The target is the T6SS transcription factor RovC-like DNA binding domain-containing protein.

Target sequence: MPAELELDPDVDDQAPDGPDVTPYDEAHFVTYLRLLDAKADGAHWTEVARIVLHRDPDREEARTRRCFESHMVRAQWMTKRGYRRLLEQSVEQARRPRS

Starting nanobody: QVQLQESGGGLVQPGGSLRLSCAASGFTSSTYFMYWVRQAPEKGLEWVSVIYGDGGTTYYADSVKGRFTVSRDNAKNTLYLQMNSLKPEDAAQYYCAKFVFTPGGTLPLVRGQGTQVTVSS

A model of the two together, with the target as the first chain:
């Protein structure tokens, strides 16, 4: 895999909130994992926003908070439903009868 | 304080298998996402797999999906990577890793010393 690994991509103001894994979610896989690991370490949301989301809560607190909260909710959804759904889709495709 | 030690690498022929281990200490690995990553000569760092909790959440890079299996033994605080159907492209230094928050504003990916996997006939 020679492609550059995007470990720290820029983020939108809002994460997706729909029931399916989106291309945005796939591009932000590491972003979500970093959010969850920082939470497990007890990091304050303002530091996490600076490090992971590249947002400055001192300049745009309300916008940064919404960005953080939407991505954290999405990250938690990914651990419970999103990653499992993606795995189930991959298994179903592999088991599909050949035409 | 977070310490990770990889083992189990070696030389195998194409199509062969290896099982890597990652002994974790200084933290309870089941409460974090734990990662397997690899680095080949002349290549950047590549994500291989992720595991969380009791093993109910796993993810694999497309290049290894169906051939590699990540698992854990919580009693031993140890992760495993079972690698089957190995290809020359899998040859790399393999690391287990974890993001570690450092007060004062960093979140580096901490890894062990790594273990070398070589695939050749």
């Amino acid at each position: 895999m020679p492609a550059e690994l995007e470990l720290d991509p820029d983020v939108d103001d809002q994460a997706p909130d729909g029931p399916d894994v989106t291309p945005y979610d796939e591009a932000h896989f590491v972003t979500y994992l970093r959010l969850l690991d920082a939470k497990a370490d007890g990091a304050h949301w303002t530091e996490v926003a600076r490090i992971v989301l590249h947002r400055d809560p001192d300049r745009e607190e309300a916008r940064t908070r919404r960005c953080f909260e939407s991505h954290m909710v999405r990250a938690q959804w990914m651990t419970k439903r999103g990653y499992r759904r993606l795995l189930e889709q991959s298994v179903e495709q592999a088991r599909r009868p050949r035409s | 304080q977070v310490q990770l030690q990889e083992s189990g690498g070696g030389l195998v022929q194409p199509g062969g298998s290896l099982r890597l281990s990652c002994a974790a200490s200084g933290f309870t690995s089941s409460t974090y996402f734990m990662y397997w990553v690899r680095q080949a000569p002349e290549k950047g760092l590549e994500w291989v797999s992720v595991i969380y909790g009791d093993g109910g959440t796993t993810y694999y890079a497309d290049s290894v999906k169906g051939r590699f299996t990540v698992s854990r033994d919580n009693a031993k605080n140890t992760l495993y990577l079972q690698m089957n159907s190995l290809k020359p492209e899998d040859a790399a230094q393999y690391y287990c890793a974890k993001f570690v928050f450092t007060p004062g504003g960093t979140l580096p990916l901490v890894r062990g010393q790594g273990t070398q996997v070589t695939v050749s006939s």

All structures here, and all effects of changes on binding, are computed rather than measured.

The first mutant of the nanobody is Y59->M/V100->Y. In CDR2, Y59 rests against target F29 and L86, while V100 in CDR3 only grazes target D41. Predicted binding is reduced, so the starting design remains the reference, the best design so far and the basis for the next mutant. No reliable bound structure emerges. Losing an aromatic ring beside target F29 may matter, but so may the added bulk at binder position 100.

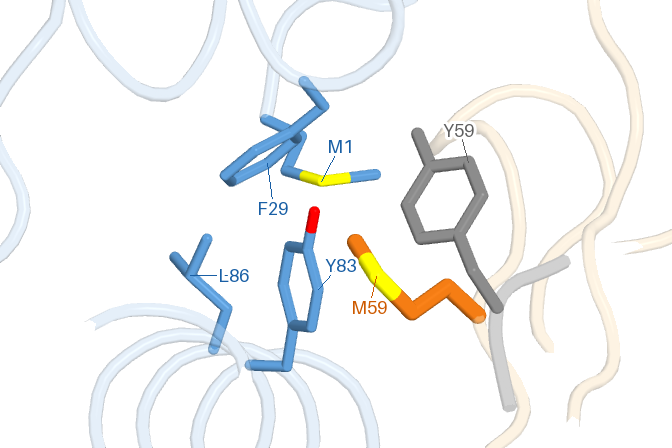
Y59->M near target F29, Y83 and L86, with the old side chain in gray, the new one in orange and target residues in blue. Dashes in these pictures mark polar contacts in a single prediction; only those that persist from model to model count as bonds in the text.

Next comes F33->E/Y59->N/F99->Y. Binder F33, in CDR1, lies against target L33, L36, D37 and T79, and its backbone hydrogen-bonds to that aspartate. Binder Y59 meets target F29 and L86, and F99 in CDR3 covers target V30, R34 and D37. The combination is computed to be strongly unfavorable and yields no trustworthy complex. A glutamate among leucines and beside an aspartate is a plausible culprit, though it is not tested alone.

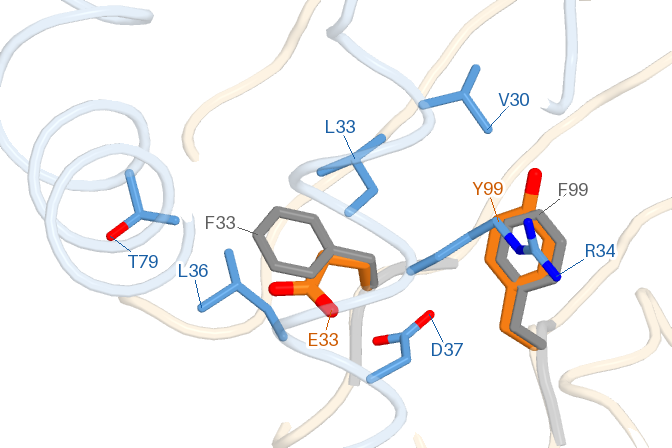
F33->E and F99->Y, laid onto the reference pose, with target V30, L33, R34, L36 and D37.

In T31->R/F99->L/L107->M, the CDR1 threonine being replaced brushes target A40. In CDR3, F99 contacts target V30, R34 and D37, and L107 contacts target R34 and A38. Predicted binding is improved, and this mutant becomes the reference. Binder R31 hydrogen-bonds to the backbone of target A40, and L99 settles against target V30, L33 and R34. Binder M107 spans target R34, D37 and A38, with a backbone hydrogen bond to the arginine.

The nanobody also shifts. Among other adjustments, its Y32 reaches target D37, while its Y35 loses a hydrogen bond to target D37 and its K98 loses a salt bridge with target D41. A better fit along the helix may outweigh these losses, but no single change can be credited.

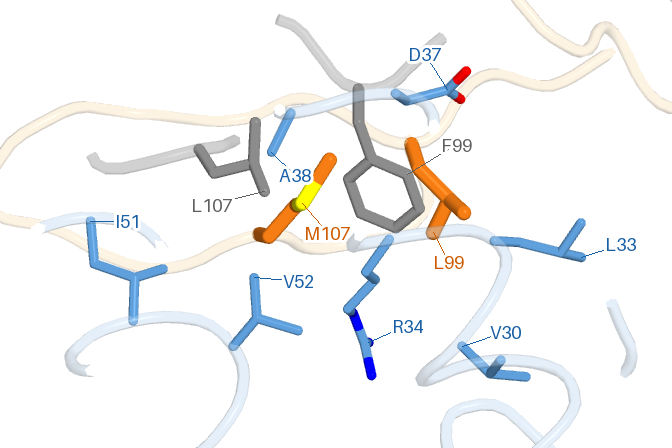
L107->M and F99->L with target V30, L33, R34, D37 and A38.

F33->Y/Y52->D adds a hydroxyl to the ring facing target L33, L36, D37 and T79, and replaces a CDR2 tyrosine that has no consistent partner. The pair is expected to enhance affinity, and both changes are carried forward. Binder Y33 keeps the backbone hydrogen bond and the old contacts except target T79. The pose moves, bringing binder V50 against target F29 and L33 while parting binder W47 from target L87 and binder Y59 from target R84. The new hydrophobic packing may explain the gain, and either change could be behind it.

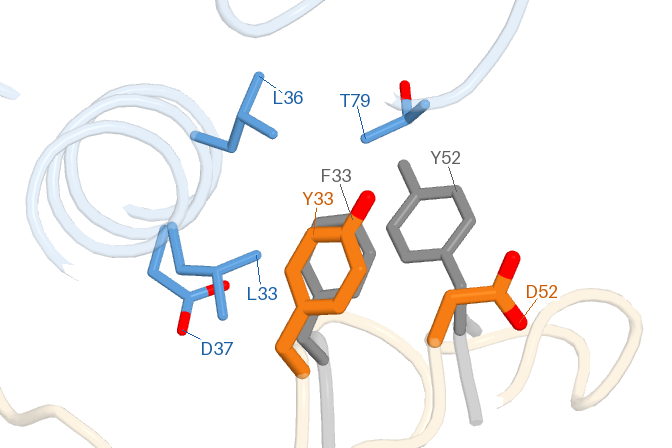
F33->Y and Y52->D with target L33, L36, D37 and T79.

V50->I/Y59->I/L99->E alters CDR2 and CDR3 together. Binder V50 touches target F29 and L33, Y59 touches target F29, and L99 touches target L33 and R34. These changes are predicted to diminish binding greatly, and the nanobody cannot be placed reliably. Although glutamate might pair with target R34, burying its charge near target L33 and D37 is probably costly. The isoleucines may also contribute.

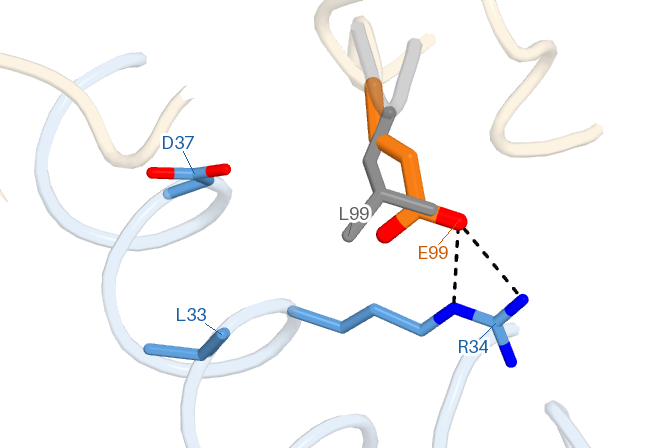
L99->E with target L33, R34 and D37.

V50->Y/Y59->H/L109->R changes the same two CDR2 residues around target F29, along with a CDR3 leucine at the fringe of target L5. Predicted binding falls sharply, leaving no dependable structure. Tyrosine may be too large for the space valine fills, although its effect cannot be separated from the other two.

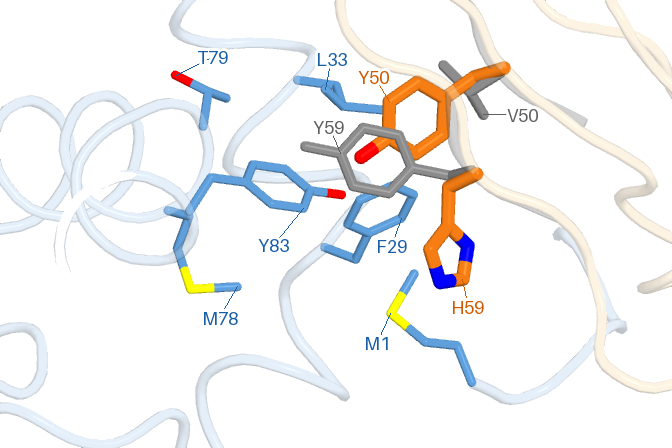
V50->Y and Y59->H, laid onto the reference pose, with target F29, L33, T79 and Y83.

Y33->R replaces the binder ring that lies across target L33, L36 and D37. The change is computed to be unfavorable. The arginine does form a salt bridge with target D37 and a hydrogen bond to target Y83, and binder Y35 regains its bond to target D37. However, the pose shifts, pulling binder R31 off target A40 and costing binder Y32 its packing against target D37 and D41. An attractive charge pair apparently does not repay the contacts it disturbs.

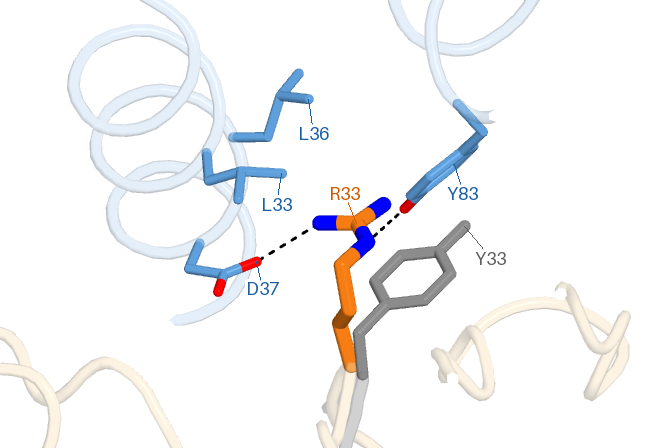
Y33->R, with the old binder laid onto the new pose, beside target L33, L36, D37 and Y83.

M107->I concerns the CDR3 methionine that stretches over target R34, D37 and A38. It is expected to reduce affinity substantially, and no credible pose is found. Both residues are hydrophobic, so shape is the likelier issue: isoleucine branches next to the backbone and may not follow the helix surface as flexible methionine does.

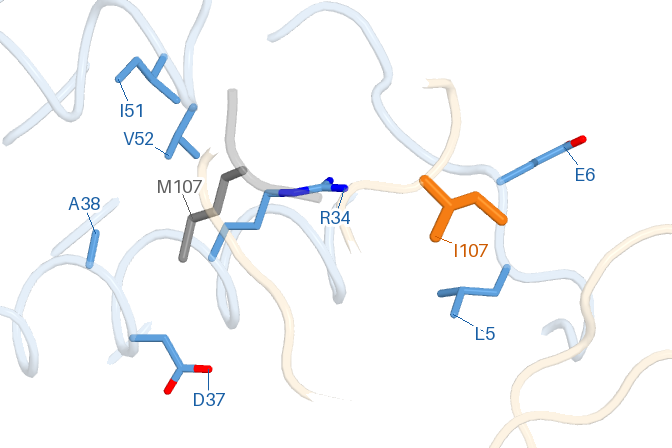
M107->I, laid onto the reference pose, with target R34, D37, A38, I51 and V52.

P103->G removes a CDR3 proline that makes only glancing contact with target E47 and I51. Predicted binding is much reduced, with no settled complex. Such light contacts do not explain the result. Proline restricts a backbone whereas glycine frees it, so the loop may lose a useful shape.

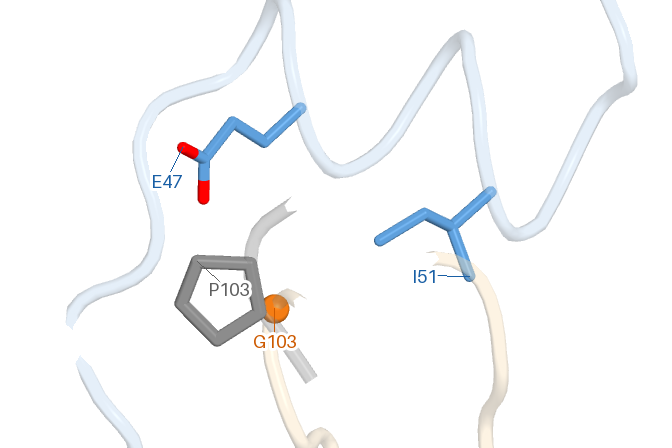
P103->G with target E47 and I51.

Y35->F takes the hydroxyl off a CDR1 ring that touches target L33. This change is predicted to boost binding and joins the reference. The phenylalanine keeps the same contact, while new hydrogen bonds link binder W47 to the backbone of target A3, and the backbone of binder D62 to that of target M1. The hydroxyl has no bond to target D37 in the preceding reference, so removing it may spare the cost of burying an unpaired polar group.

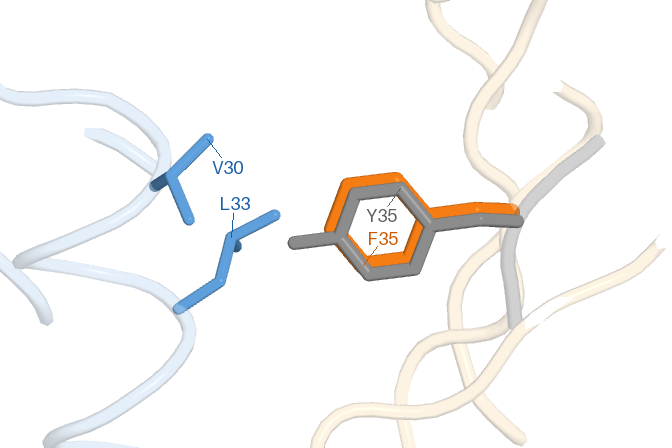
Y35->F with target V30 and L33.

Consider Y32->R. This CDR1 tyrosine sits against target D37, A40 and D41 and hydrogen-bonds to the last of them. The substitution is computed to be highly unfavorable, and the bound arrangement becomes uncertain. Two nearby aspartates might seem to invite arginine, but the site appears to depend on the ring's shape and hydrogen bond more than on charge.

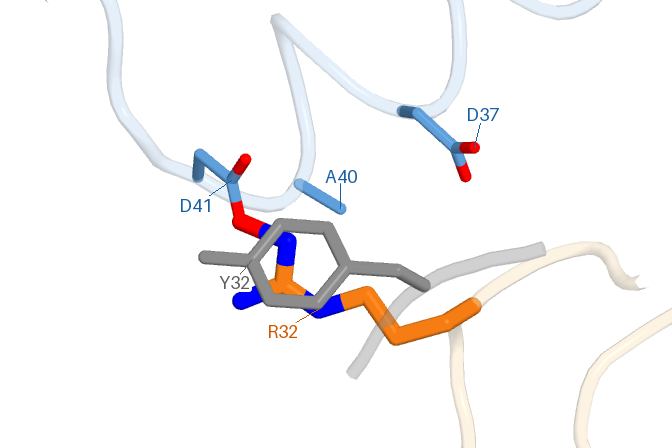
Y32->R with target D37, A40 and D41.

T57->S/P108->L trims a CDR2 threonine that leans on target R84 and replaces a CDR3 proline that skims target R34. Predicted binding drops steeply, without a reliable model of the contacts. Either the missing methyl group or a less constrained CDR3 could be responsible.

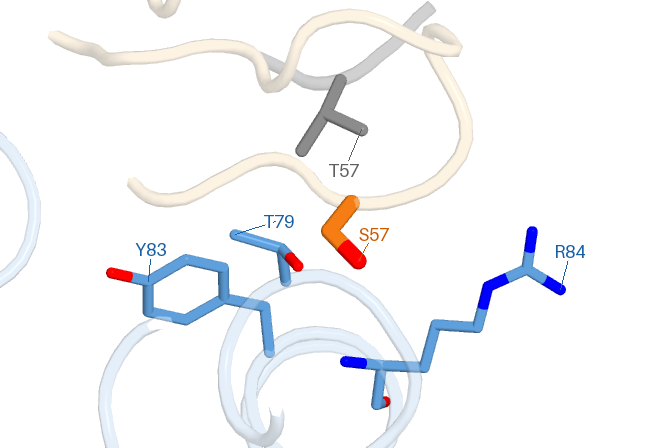
T57->S with target T79, Y83 and R84.

Y32->L puts an aliphatic side chain in place of the tyrosine at target D37, A40 and D41. A large loss of affinity is expected, and no convincing pose results. Leucine offers neither a flat ring nor a side-chain hydrogen bond. Taken with the arginine mutant, this suggests that neither hydrophobicity nor positive charge can stand in for tyrosine here.

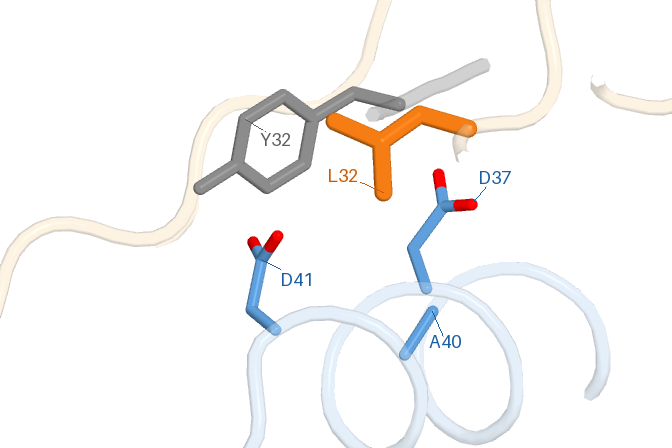
Y32->L with target D37, A40 and D41.

Y59->N/P103->N introduces two small amides. In the current reference, binder Y59 contacts target F29 and Y83, and P103 lies at the edge of target E47 and I51. The mutant is predicted to diminish binding severely, and its placement is unresolved. Lost aromatic packing and a looser CDR3 are both reasonable explanations.

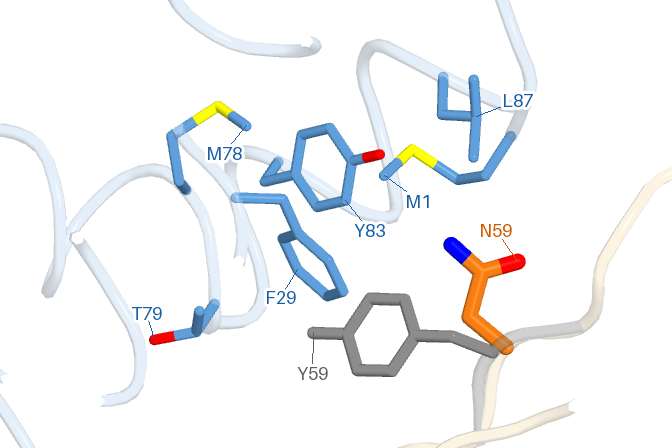
Y59->N, laid onto the reference pose, with target F29, T79 and Y83.

Y59->W enlarges the binder ring beside target F29 and Y83. Predicted binding is essentially unchanged, and the reference keeps its tyrosine. Tryptophan holds on to target F29 and meets target T79 instead of Y83, while binder W47 loses its hydrogen bond to target A3. The site seems to accept another large aromatic without gaining from the extra surface.

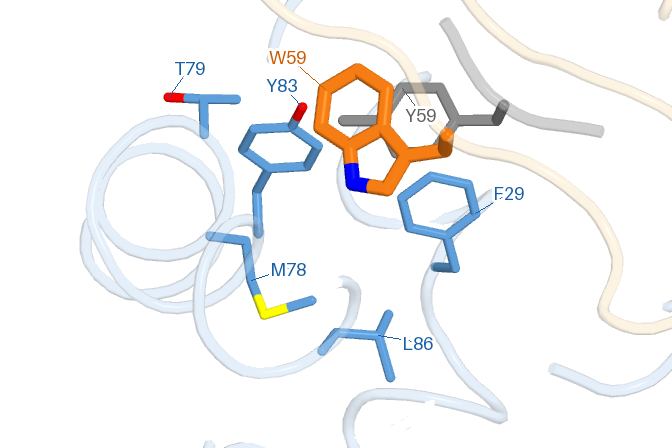
Y59->W with target F29, T79 and Y83.

Y59->L/L99->K/P103->K changes that tyrosine again, together with the binder leucine on target V30, L33 and R34 and the proline near target E47 and I51. The set is computed to be very unfavorable, with no well-defined complex. Lysine at binder position 99 would bring a positive charge to a hydrophobic patch beside target R34, though the loss of the ring or the proline could matter as much.

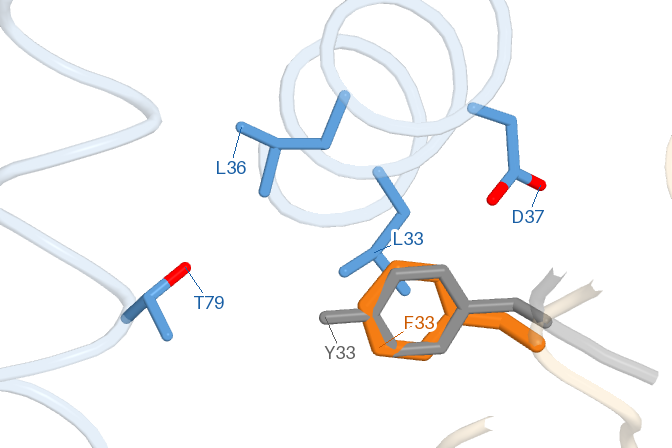
Y33->F with target L33, L36, D37 and T79.

That order of discussion sets aside one mutant tried just before it on the same reference, Y33->F/M107->L. Binder Y33 contacts target L33, L36 and D37, and M107 contacts target R34, D37 and A38. Predicted binding is greatly reduced, and no secure pose remains. Both changes restore starting residues, which suggests that their suitability depends on the surrounding sequence. A branched residue at position 107 may again fit poorly, but the hydroxyl at position 33 could also count.

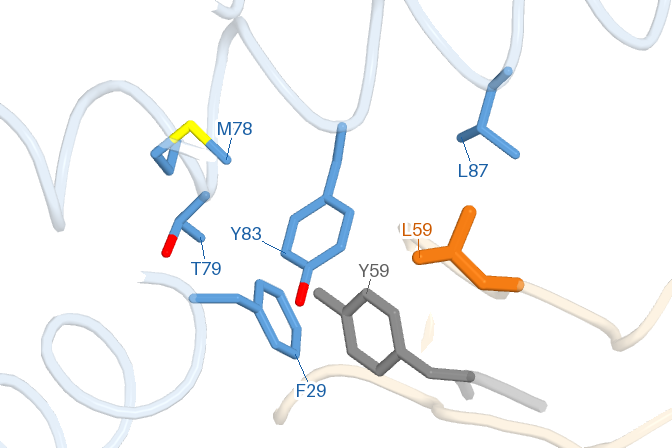
Y59->L with target F29, T79 and Y83.

G104->K adds a long side chain to a CDR3 glycine whose backbone hydrogen-bonds to target E47. It is expected to reduce affinity markedly, and the model gives no firm arrangement. Despite the prospect of a salt bridge, the loop may need glycine's small size or unusual backbone angles to present its main chain to the glutamate.

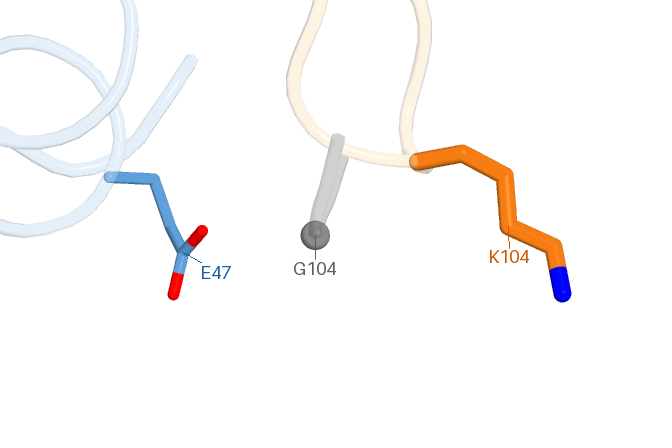
G104->K with target E47.

R31->T/Y33->F/M107->L restores three starting residues. It removes the arginine bonded to the backbone of target A40, the tyrosine over target L33, L36 and D37, and the methionine along target R34, D37 and A38. Predicted binding is far weaker, with no clear pose. This agrees with the double reversion but does not reveal what binder R31 contributes by itself.

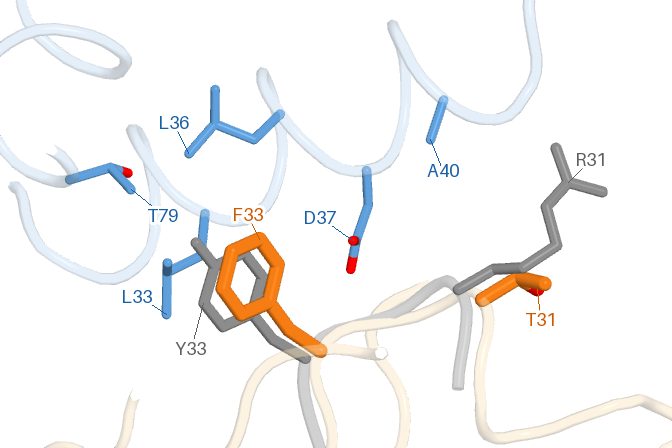
Y33->F and R31->T with target L33, L36, D37, A40 and T79.

The best design overall carries T31->R/F33->Y/Y35->F/Y52->D/F99->L/L107->M. Its predicted binding is far better than that of the starting nanobody, and its interface is modelled with confidence.

Final sequence: QVQLQESGGGLVQPGGSLRLSCAASGFTSSRYYMFWVRQAPEKGLEWVSVIDGDGGTTYYADSVKGRFTVSRDNAKNTLYLQMNSLKPEDAAQYYCAKLVFTPGGTMPLVRGQGTQVTVSS

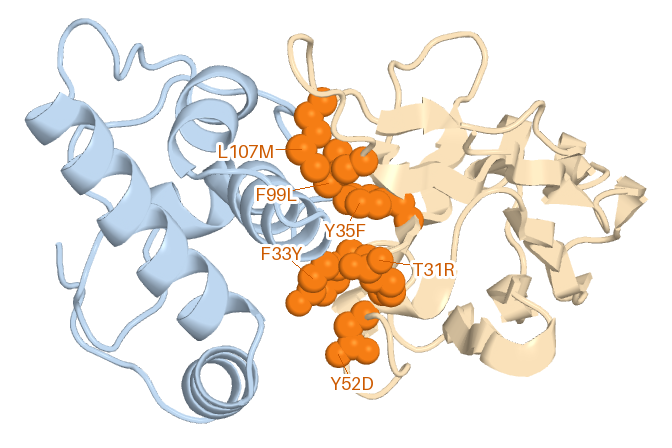
The final complex, with the target in pale blue, the binder in pale orange and side chains that differ from the start as orange spheres.

The predictions favor a binder that fits closely along the target helix from F29 to D41. In CDR1, that means tyrosine at 32 to bond with target D41, an aromatic ring at 33 over target L33 and L36, and phenylalanine at 35. Arginine at 31 reaches the backbone of target A40, though its separate value is untested. In CDR2, the preferred design has a compact valine at 50 and tyrosine or tryptophan at 59 against target F29. In CDR3, it has leucine at 99, unbranched methionine at 107, and F101 against target A38, A43, E47, V48 and I51, with binder P103 and G104 probably shaping the loop. Framework W47 and D62 hold the target's N-terminal residues.

The predictions argue against replacing binder Y32, Y33 or G104 with a positive residue merely because an acidic one is nearby, and against making position 103 flexible or position 107 branched. Charges at 99 and smaller side chains at 59 also fare poorly, though only tested alongside other changes. On this target, computed binding appears to depend more on snug packing and preserved loop shape than on added charge pairs.